Nanobody design against an Aspergillus CFEM domain protein

The target is the extracellular membrane protein CFEM domain-containing protein from Aspergillus.

Target sequence: MSPRHQSHLDKCPATVRIPPINIWTTTDVAAFPNDHTYLSSMSECCGETANITLYNKRCARFCNTSGNTTDVVDCLQNAGLTKATSYHNDNGGKSAASSLSKPAWGLIMMVVWSLIAGTL

Starting nanobody, numbered sequentially along the chain: QVQLVESGGGLVQAGDSLRVSCAGSGFTFSKYVLGWFRQAPGKEREFVASIYRAGITNYADSVRGRFTISRDNAESMMYLQMNSLKPEDTAVYYCAARLFGSGGSRQPESYQYWGQGTQVTVSS

Predicted starting complex, target first:
Amino acid sequence: MSPRHQSHLDKCPATVRIPPINIWTTTDVAAFPNDHTYLSSMSECCGETANITLYNKRCARFCNTSGNTTDVVDCLQNAGLTKATSYHNDNGGKSAASSLSKPAWGLIMMVVWSLIAGTL
Amino acid sequence: QVQLVESGGGLVQAGDSLRVSCAGSGFTFSKYVLGWFRQAPGKEREFVASIYRAGITNYADSVRGRFTISRDNAESMMYLQMNSLKPEDTAVYYCAARLFGSGGSRQPESYQYWGQGTQVTVSS
Repeated sequence: MSPRHQSHLDKCPATVRIPPINIWTTTDVAAFPNDHTYLSSMSECCGETANITLYNKRCARFCNTSGNTTDVVDCLQNAGLTKATSYHNDNGGKSAASSLSKPAWGLIMMVVWSLIAGTL
Repeated sequence: QVQLVESGGGLVQAGDSLRVSCAGSGFTFSKYVLGWFRQAPGKEREFVASIYRAGITNYADSVRGRFTISRDNAESMMYLQMNSLKPEDTAVYYCAARLFGSGGSRQPESYQYWGQGTQVTVSS
């Protein structure tokens, strides 16, 4: 393992800051330090198929949660990531859904107008 | 028809070791977070240790370093190895099981299934 991965923590904030809400896929996330000692624990706690995303200049990672936030944070803390925490925002997931919906909504309107205009 | 059955309790002297076991049946053991709780006479049930599906563990401060929780999913068994026992460890020990995602592992309210308990008595 390269020394760079361990040394990045020396310049990181003492607290785990909220991840950018625009990249959440749900209203709730578990956030924790990017400590490579616990990579397998992150996967176990977040779920085998969960995306675990780097943010804050490689200082932290987060995973989206769905009704299991307390259990995920408890699991991470028990593994040794004692600074693991959670964040909630009612607008979480809307940016990801909006980007999928915006093309779909735009496509729907374009198809409707095209059908009316007879260009299809 | 979920069942949890504890065994291995008994009377020991302070400083001794004891291993208690929990046998599970009627469910897929490997999908559950498992815990040990204890209740001394006149006290509320308290958390002792928990173990997540793939082996992440948590301990009450009063037992950390002395007790070791483990699980054998193939045999549907959970164990609590208790070393350096003290009179204050005297209690009925309960095993418990909860699905992942139903709350924190330290809260008895998070656990859906409970055994009947096994008595551990530590004399001075």

All structures and binding outcomes here are computational predictions, and none has been measured.

What does Y52H, in the binder's CDR2, do to the starting design? The predicted effect is negative. Histidine offers a smaller, more polar ring than tyrosine, but neither design can be placed reliably on the target, so there are no contacts to explain the result. The starting design remains the parent, the best design so far and the one that receives the next edit.

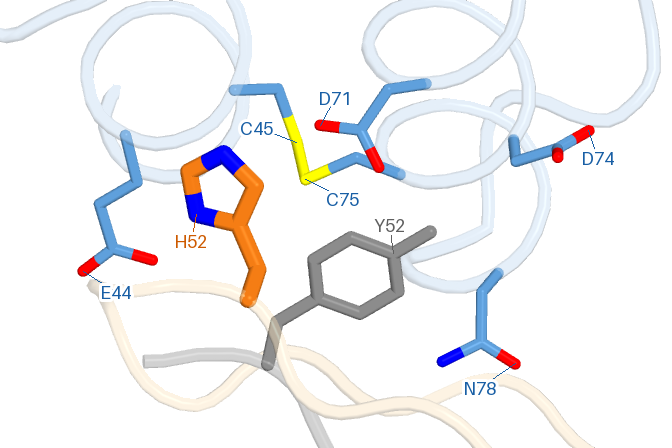
Y52H near target Glu44, Asp71 and Cys75, with the old side chain in gray, the new one in orange and target residues in blue. Dashes in these pictures mark polar contacts in a single prediction; only those that persist from model to model count as bonds in the text.

How does Y52F fare at the same position? This too has a negative predicted effect. Phenylalanine keeps the ring of binder Tyr52 and drops only its hydroxyl. The candidate's placement is as uncertain as the parent's, so the loss cannot be traced to a particular hydrogen bond.

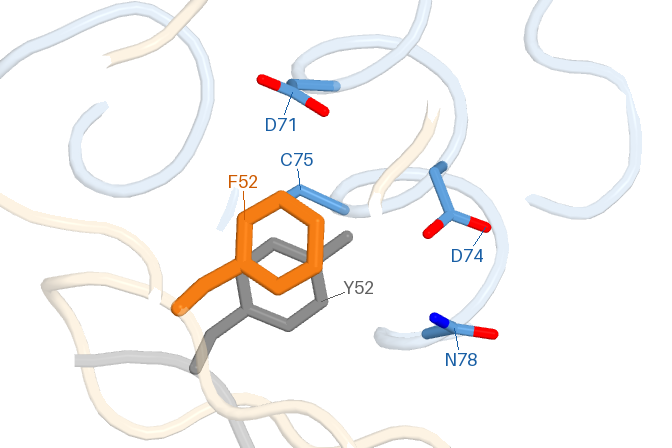
Y52F beside target Asp71, Asp74, Cys75 and Asn78.

What follows from N58G, farther along CDR2? The predicted effect is strongly positive, and this candidate becomes the parent. The binder now has a credible position on the target, with its Gly58 just brushing Asn78 in a target helix. So faint a contact hardly explains the gain. Removing the asparagine side chain may relieve crowding, or glycine may let the backbone adopt a more suitable shape.

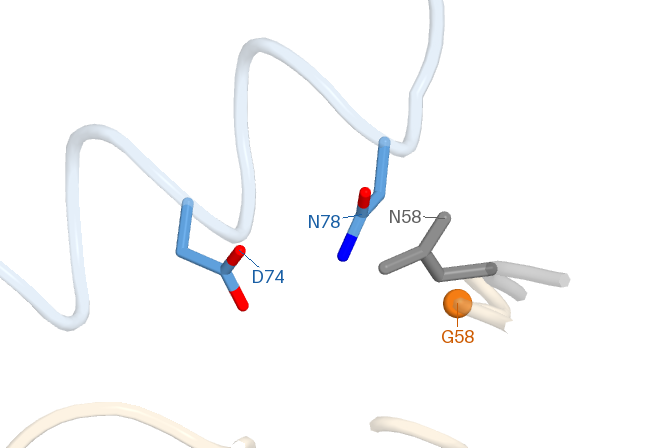
N58G with target Asp74 and Asn78.

With Gly58 in place, what does G104Y do in CDR3? It has a large negative predicted effect. Binder Gly104 lies lightly against target Thr70 and Asp71, whereas the tyrosine candidate has no dependable placement. A bulky ring may not fit so close to the target, or the loop may need a bend that glycine makes easily.

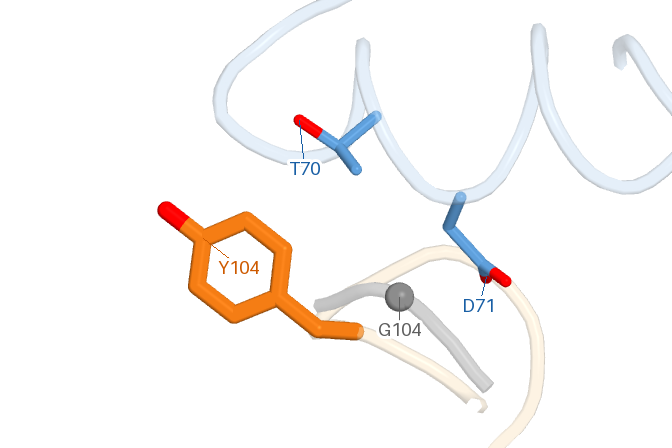
G104Y laid onto the parent's pose, near target Thr70 and Asp71.

What happens when S102G removes a small CDR3 side chain? The predicted effect is negative. Binder Ser102 grazes target Asp71, while Gly102 instead skims the target stretch from Glu44 to Gly47. Neither contact is substantial, so the cause is unclear, although another glycine could make an already flexible loop harder to hold in one shape.

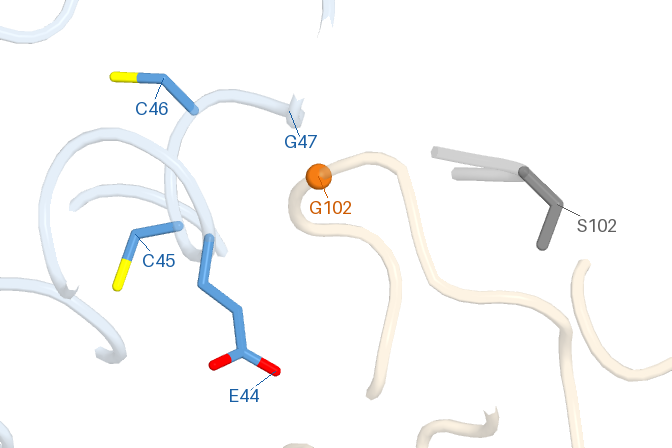
S102G with the parent laid onto the new pose, near target Glu44, Cys45, Cys46 and Gly47.

How does the same loop respond to S105R? The edit is strongly negative in its predicted effect. Binder Ser105 forms a hydrogen bond with target Asp74, and with arginine there the complex can no longer be modelled with confidence. A positive charge might seem a natural partner for aspartate, but a long side chain probably cannot reproduce serine's close approach.

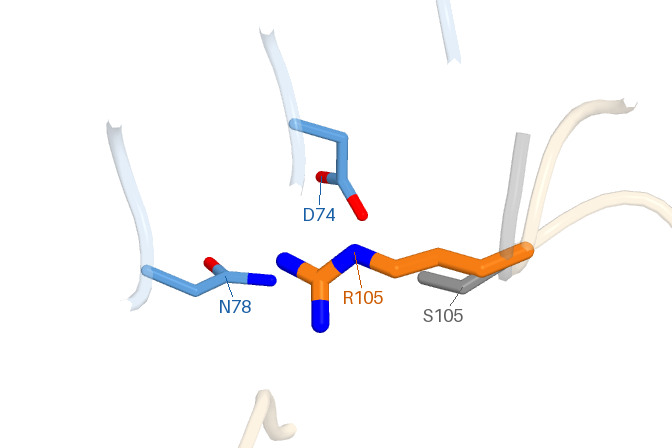
S105R laid onto the parent's pose, beside target Asp74 and Asn78.

Back in CDR2, what comes of R53T? Its predicted effect is negative. Binder Arg53 makes glancing contact with target Glu44, and the shorter Thr53 keeps no consistent contact with the target. Binder Ile56 gains packing against target Ser41, without making up the difference. Arginine's charge may be useful near the acidic Glu44 even when the two hardly meet.

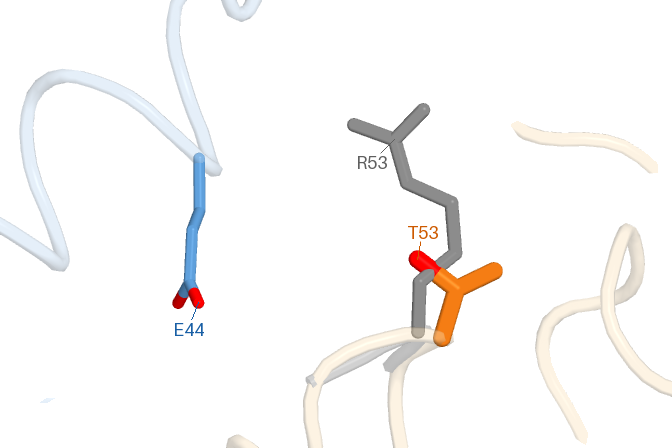
R53T beside target Glu44.

What if F100L exchanges an aromatic side chain in CDR3 for an aliphatic one? The predicted effect comes out negative. Binder Phe100 rests against target Cys45, Asp71, Val72 and Cys75, a largely nonpolar patch. In the candidate the binder shifts, and Leu100 lies against target Glu44 and Glu48. Leucine cannot hydrogen-bond with those carboxylates, which plausibly makes its new surroundings a poorer match.

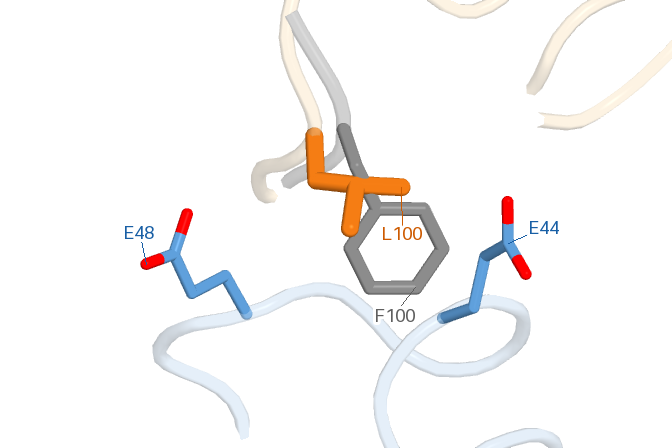
F100L with the parent laid onto the new pose, near target Glu44 and Glu48.

What does R98F do at the base of CDR3? A strongly negative effect is predicted. Binder Arg98 forms a salt bridge with target Asp71 in the parent, and the candidate finds no reliable binding position. Phenylalanine supplies bulk without charge, so the result suggests that the ion pair helps anchor this parent, though a change in loop shape could also contribute.

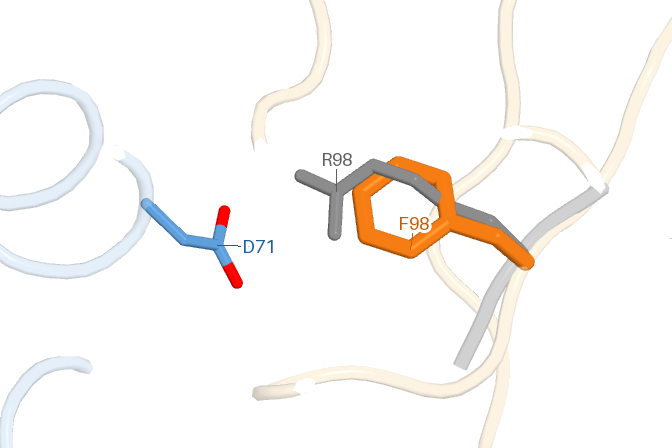
R98F laid onto the parent's pose, beside target Asp71.

How does R53L, in CDR2, compare with the parent? The predicted effect is negative. Binder Leu53 grazes target Glu44 much as Arg53 does, and binder Ile56 gains packing against that glutamate. Threonine and leucine differ in size and polarity, yet both remove the positive charge and both fall short. This supports the inference that arginine contributes electrostatic attraction.

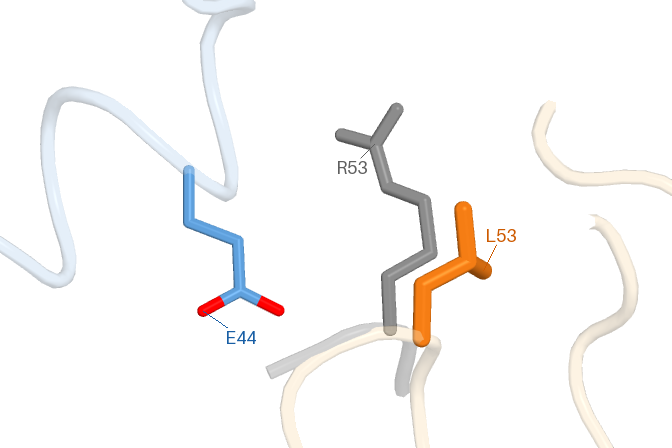
R53L beside target Glu44.

What results when F100N puts a small amide into CDR3? The predicted effect is positive, and the new parent carries N58G/F100N. The packing of binder Phe100 against target Cys45, Asp71, Val72 and Cys75 gives way to a hydrogen bond from Asn100 to target Glu44. Elsewhere, the backbone of binder Ser102 gains a hydrogen bond to target Asn68, and binder Gln107 gains one to the backbone of target Gly67. Unlike leucine, asparagine has a side chain that can donate a hydrogen bond to glutamate, and the loop appears to settle into a better polar fit.

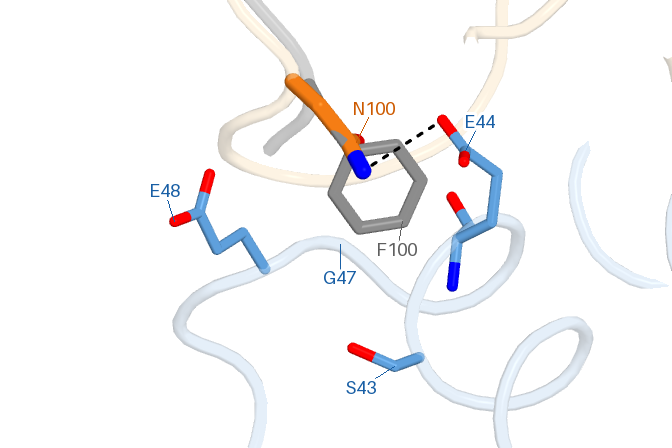
F100N with the previous parent laid onto the new pose, near target Ser43, Glu44, Gly47 and Glu48.

On this parent, what does G104S bring? The predicted effect is large and negative. Binder Gly104 now makes a backbone-to-backbone hydrogen bond with target Cys45, and serine leaves the binder's placement uncertain. Since a small side chain is costly here, as tyrosine was earlier, the position seems to need glycine itself, for close approach or for backbone freedom.

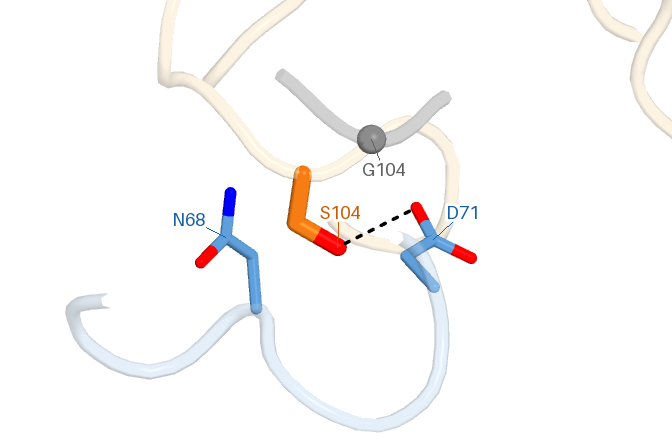
G104S near target Asn68 and Asp71.

And what of G104R, with a long, charged side chain? Again the predicted effect is strongly negative. Binder Arg104 hydrogen-bonds to the backbone of target Ser66 and leans on target Asn68, but the backbone bond to target Cys45 is gone. New side-chain contacts apparently cannot replace the close fit that glycine allows.

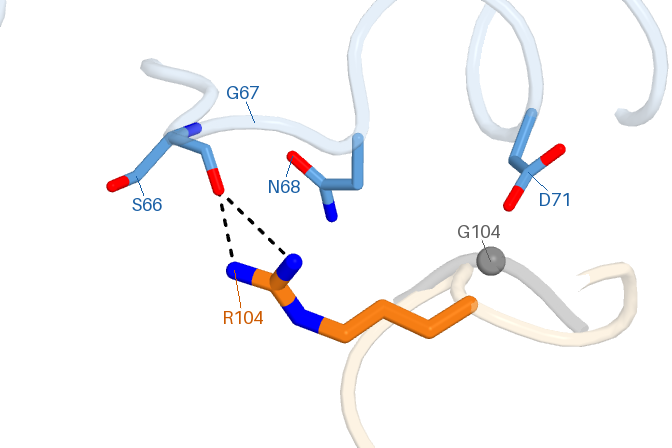
G104R with target Ser66, Gly67, Asn68 and Asp71.

What happens when R106Q removes a charge from CDR3? The predicted effect is roughly neutral, and the parent is kept. Binder Arg106 engages target Asp71 through a backbone hydrogen bond, packing and a salt bridge. Gln106 retains the hydrogen bond and the packing, which suggests that the salt bridge adds little at this position.

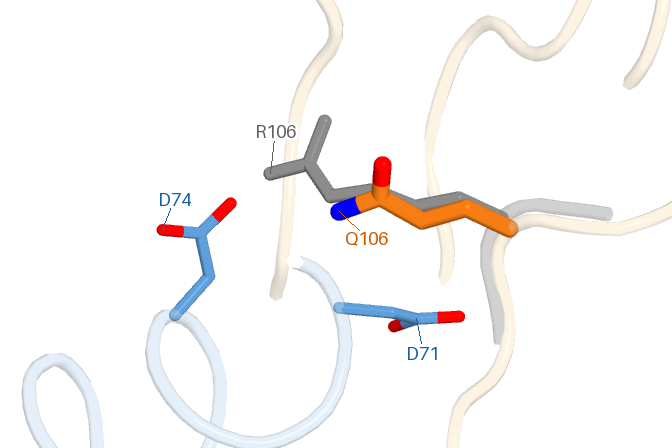
R106Q beside target Asp71 and Asp74.

How does the loop take G103W? The predicted effect is heavily negative. Binder Gly103 hydrogen-bonds through its backbone to target Asn68, whereas Trp103 only brushes target Ser66 and Asn68. Neighboring hydrogen bonds disappear too: binder Gly104 to target Cys45, binder Ser105 to target Asp71, and binder Gln107 to target Gly67. Making room for the indole ring probably displaces this whole stretch of CDR3.

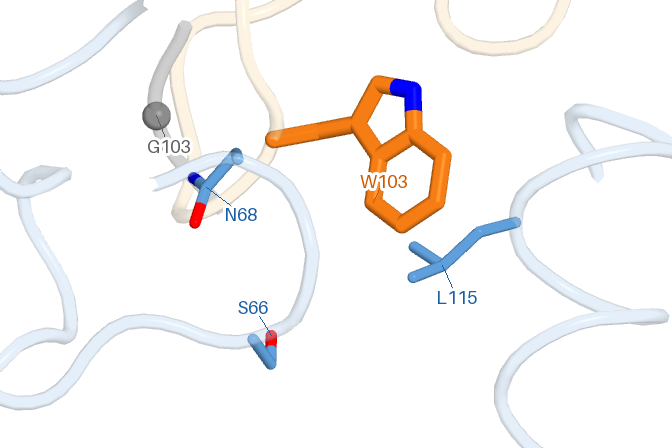
G103W with the parent laid onto the new pose, near target Ser66, Asn68 and Leu115.

Where does S105P leave the design? It produces a large negative predicted effect. In this parent the backbone of binder Ser105 hydrogen-bonds to target Asp71, and with proline no trustworthy complex emerges. Proline lacks a backbone amide hydrogen and restricts the chain's rotation, either of which could break that bond. Together with S105R, this points to a position sensitive to both size and backbone shape.

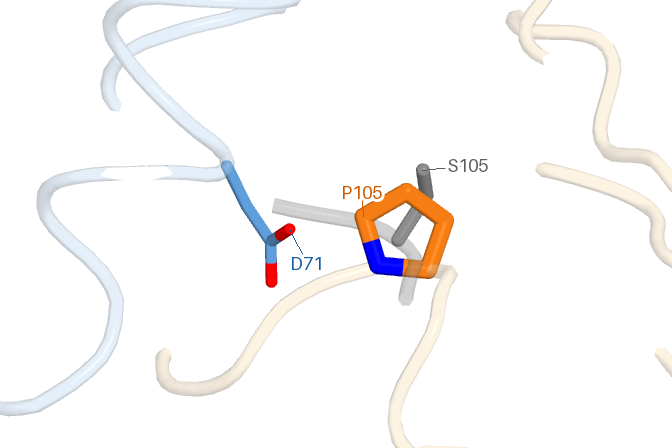
S105P beside target Asp71.

What does A54L do in CDR2? Its predicted effect is positive, and the edit is kept. Binder Ala54 makes a backbone hydrogen bond to target Glu44, while Leu54 instead nestles against Ser40 and Glu44, about a turn apart on a target helix. The longer side chain probably covers more of that surface, including the nonpolar stem of the glutamate. In this candidate, target Glu44 also has a backbone hydrogen bond and a salt bridge with binder Arg53.

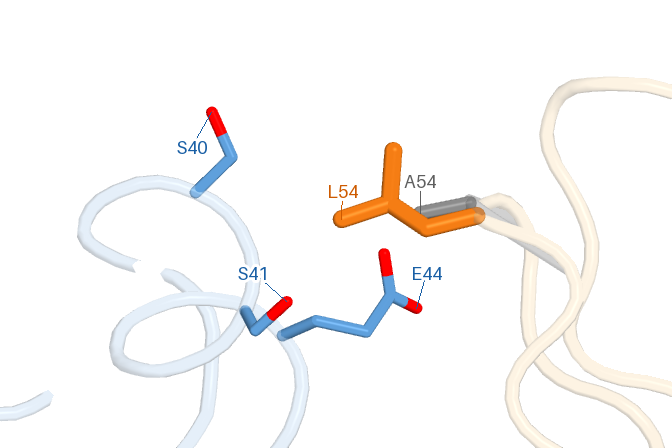
A54L with target Ser40, Ser41 and Glu44.

The best design overall carries A54L/N58G/F100N. Its interface is modelled with confidence, and the combined predicted effect relative to the start is strongly positive.

Final sequence: QVQLVESGGGLVQAGDSLRVSCAGSGFTFSKYVLGWFRQAPGKEREFVASIYRLGITGYADSVRGRFTISRDNAESMMYLQMNSLKPEDTAVYYCAARLNGSGGSRQPESYQYWGQGTQVTVSS

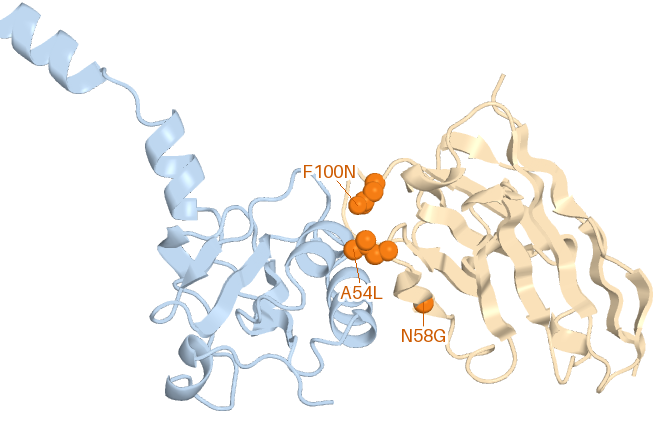
The whole final complex, with the target in pale blue, the binder in pale orange and the side chains changed by A54L/N58G/F100N as orange spheres.

The predictions favor a binder whose CDR2 covers the target helices around Glu44 and Cys75. Binder Tyr52 lays an aromatic ring against both residues, Arg53 offers Glu44 a positive charge, and Leu54 adds nonpolar bulk. Binder Ile56 spans target Ser41, Glu44, Cys75, Asn78 and Ala79, and the backbone of binder Thr57 bonds to target Asn78, although neither binder position was varied. At binder position 58, glycine is much preferred to asparagine.

In CDR3, the predictions favor a polar loop that brings its backbone close to the target. A small hydrogen-bond donor, Asn100, suits target Glu44. Backbone hydrogen bonds join binder Gly101 to target Thr49, binder Gly103 to target Asn68, binder Gly104 to target Cys45, and binder Ser105 and Arg106 to target Asp71, while binder Gln107 reaches the backbone of target Gly67. Glutamine serves about as well as arginine at binder position 106.

The binder edits most disfavored by the predictions are adding a side chain at 104, tryptophan at 103, arginine or proline at 105, and phenylalanine in place of Arg98. Smaller penalties attend histidine or phenylalanine at 52, the uncharged threonine or leucine at 53, leucine at 100 and glycine at 102.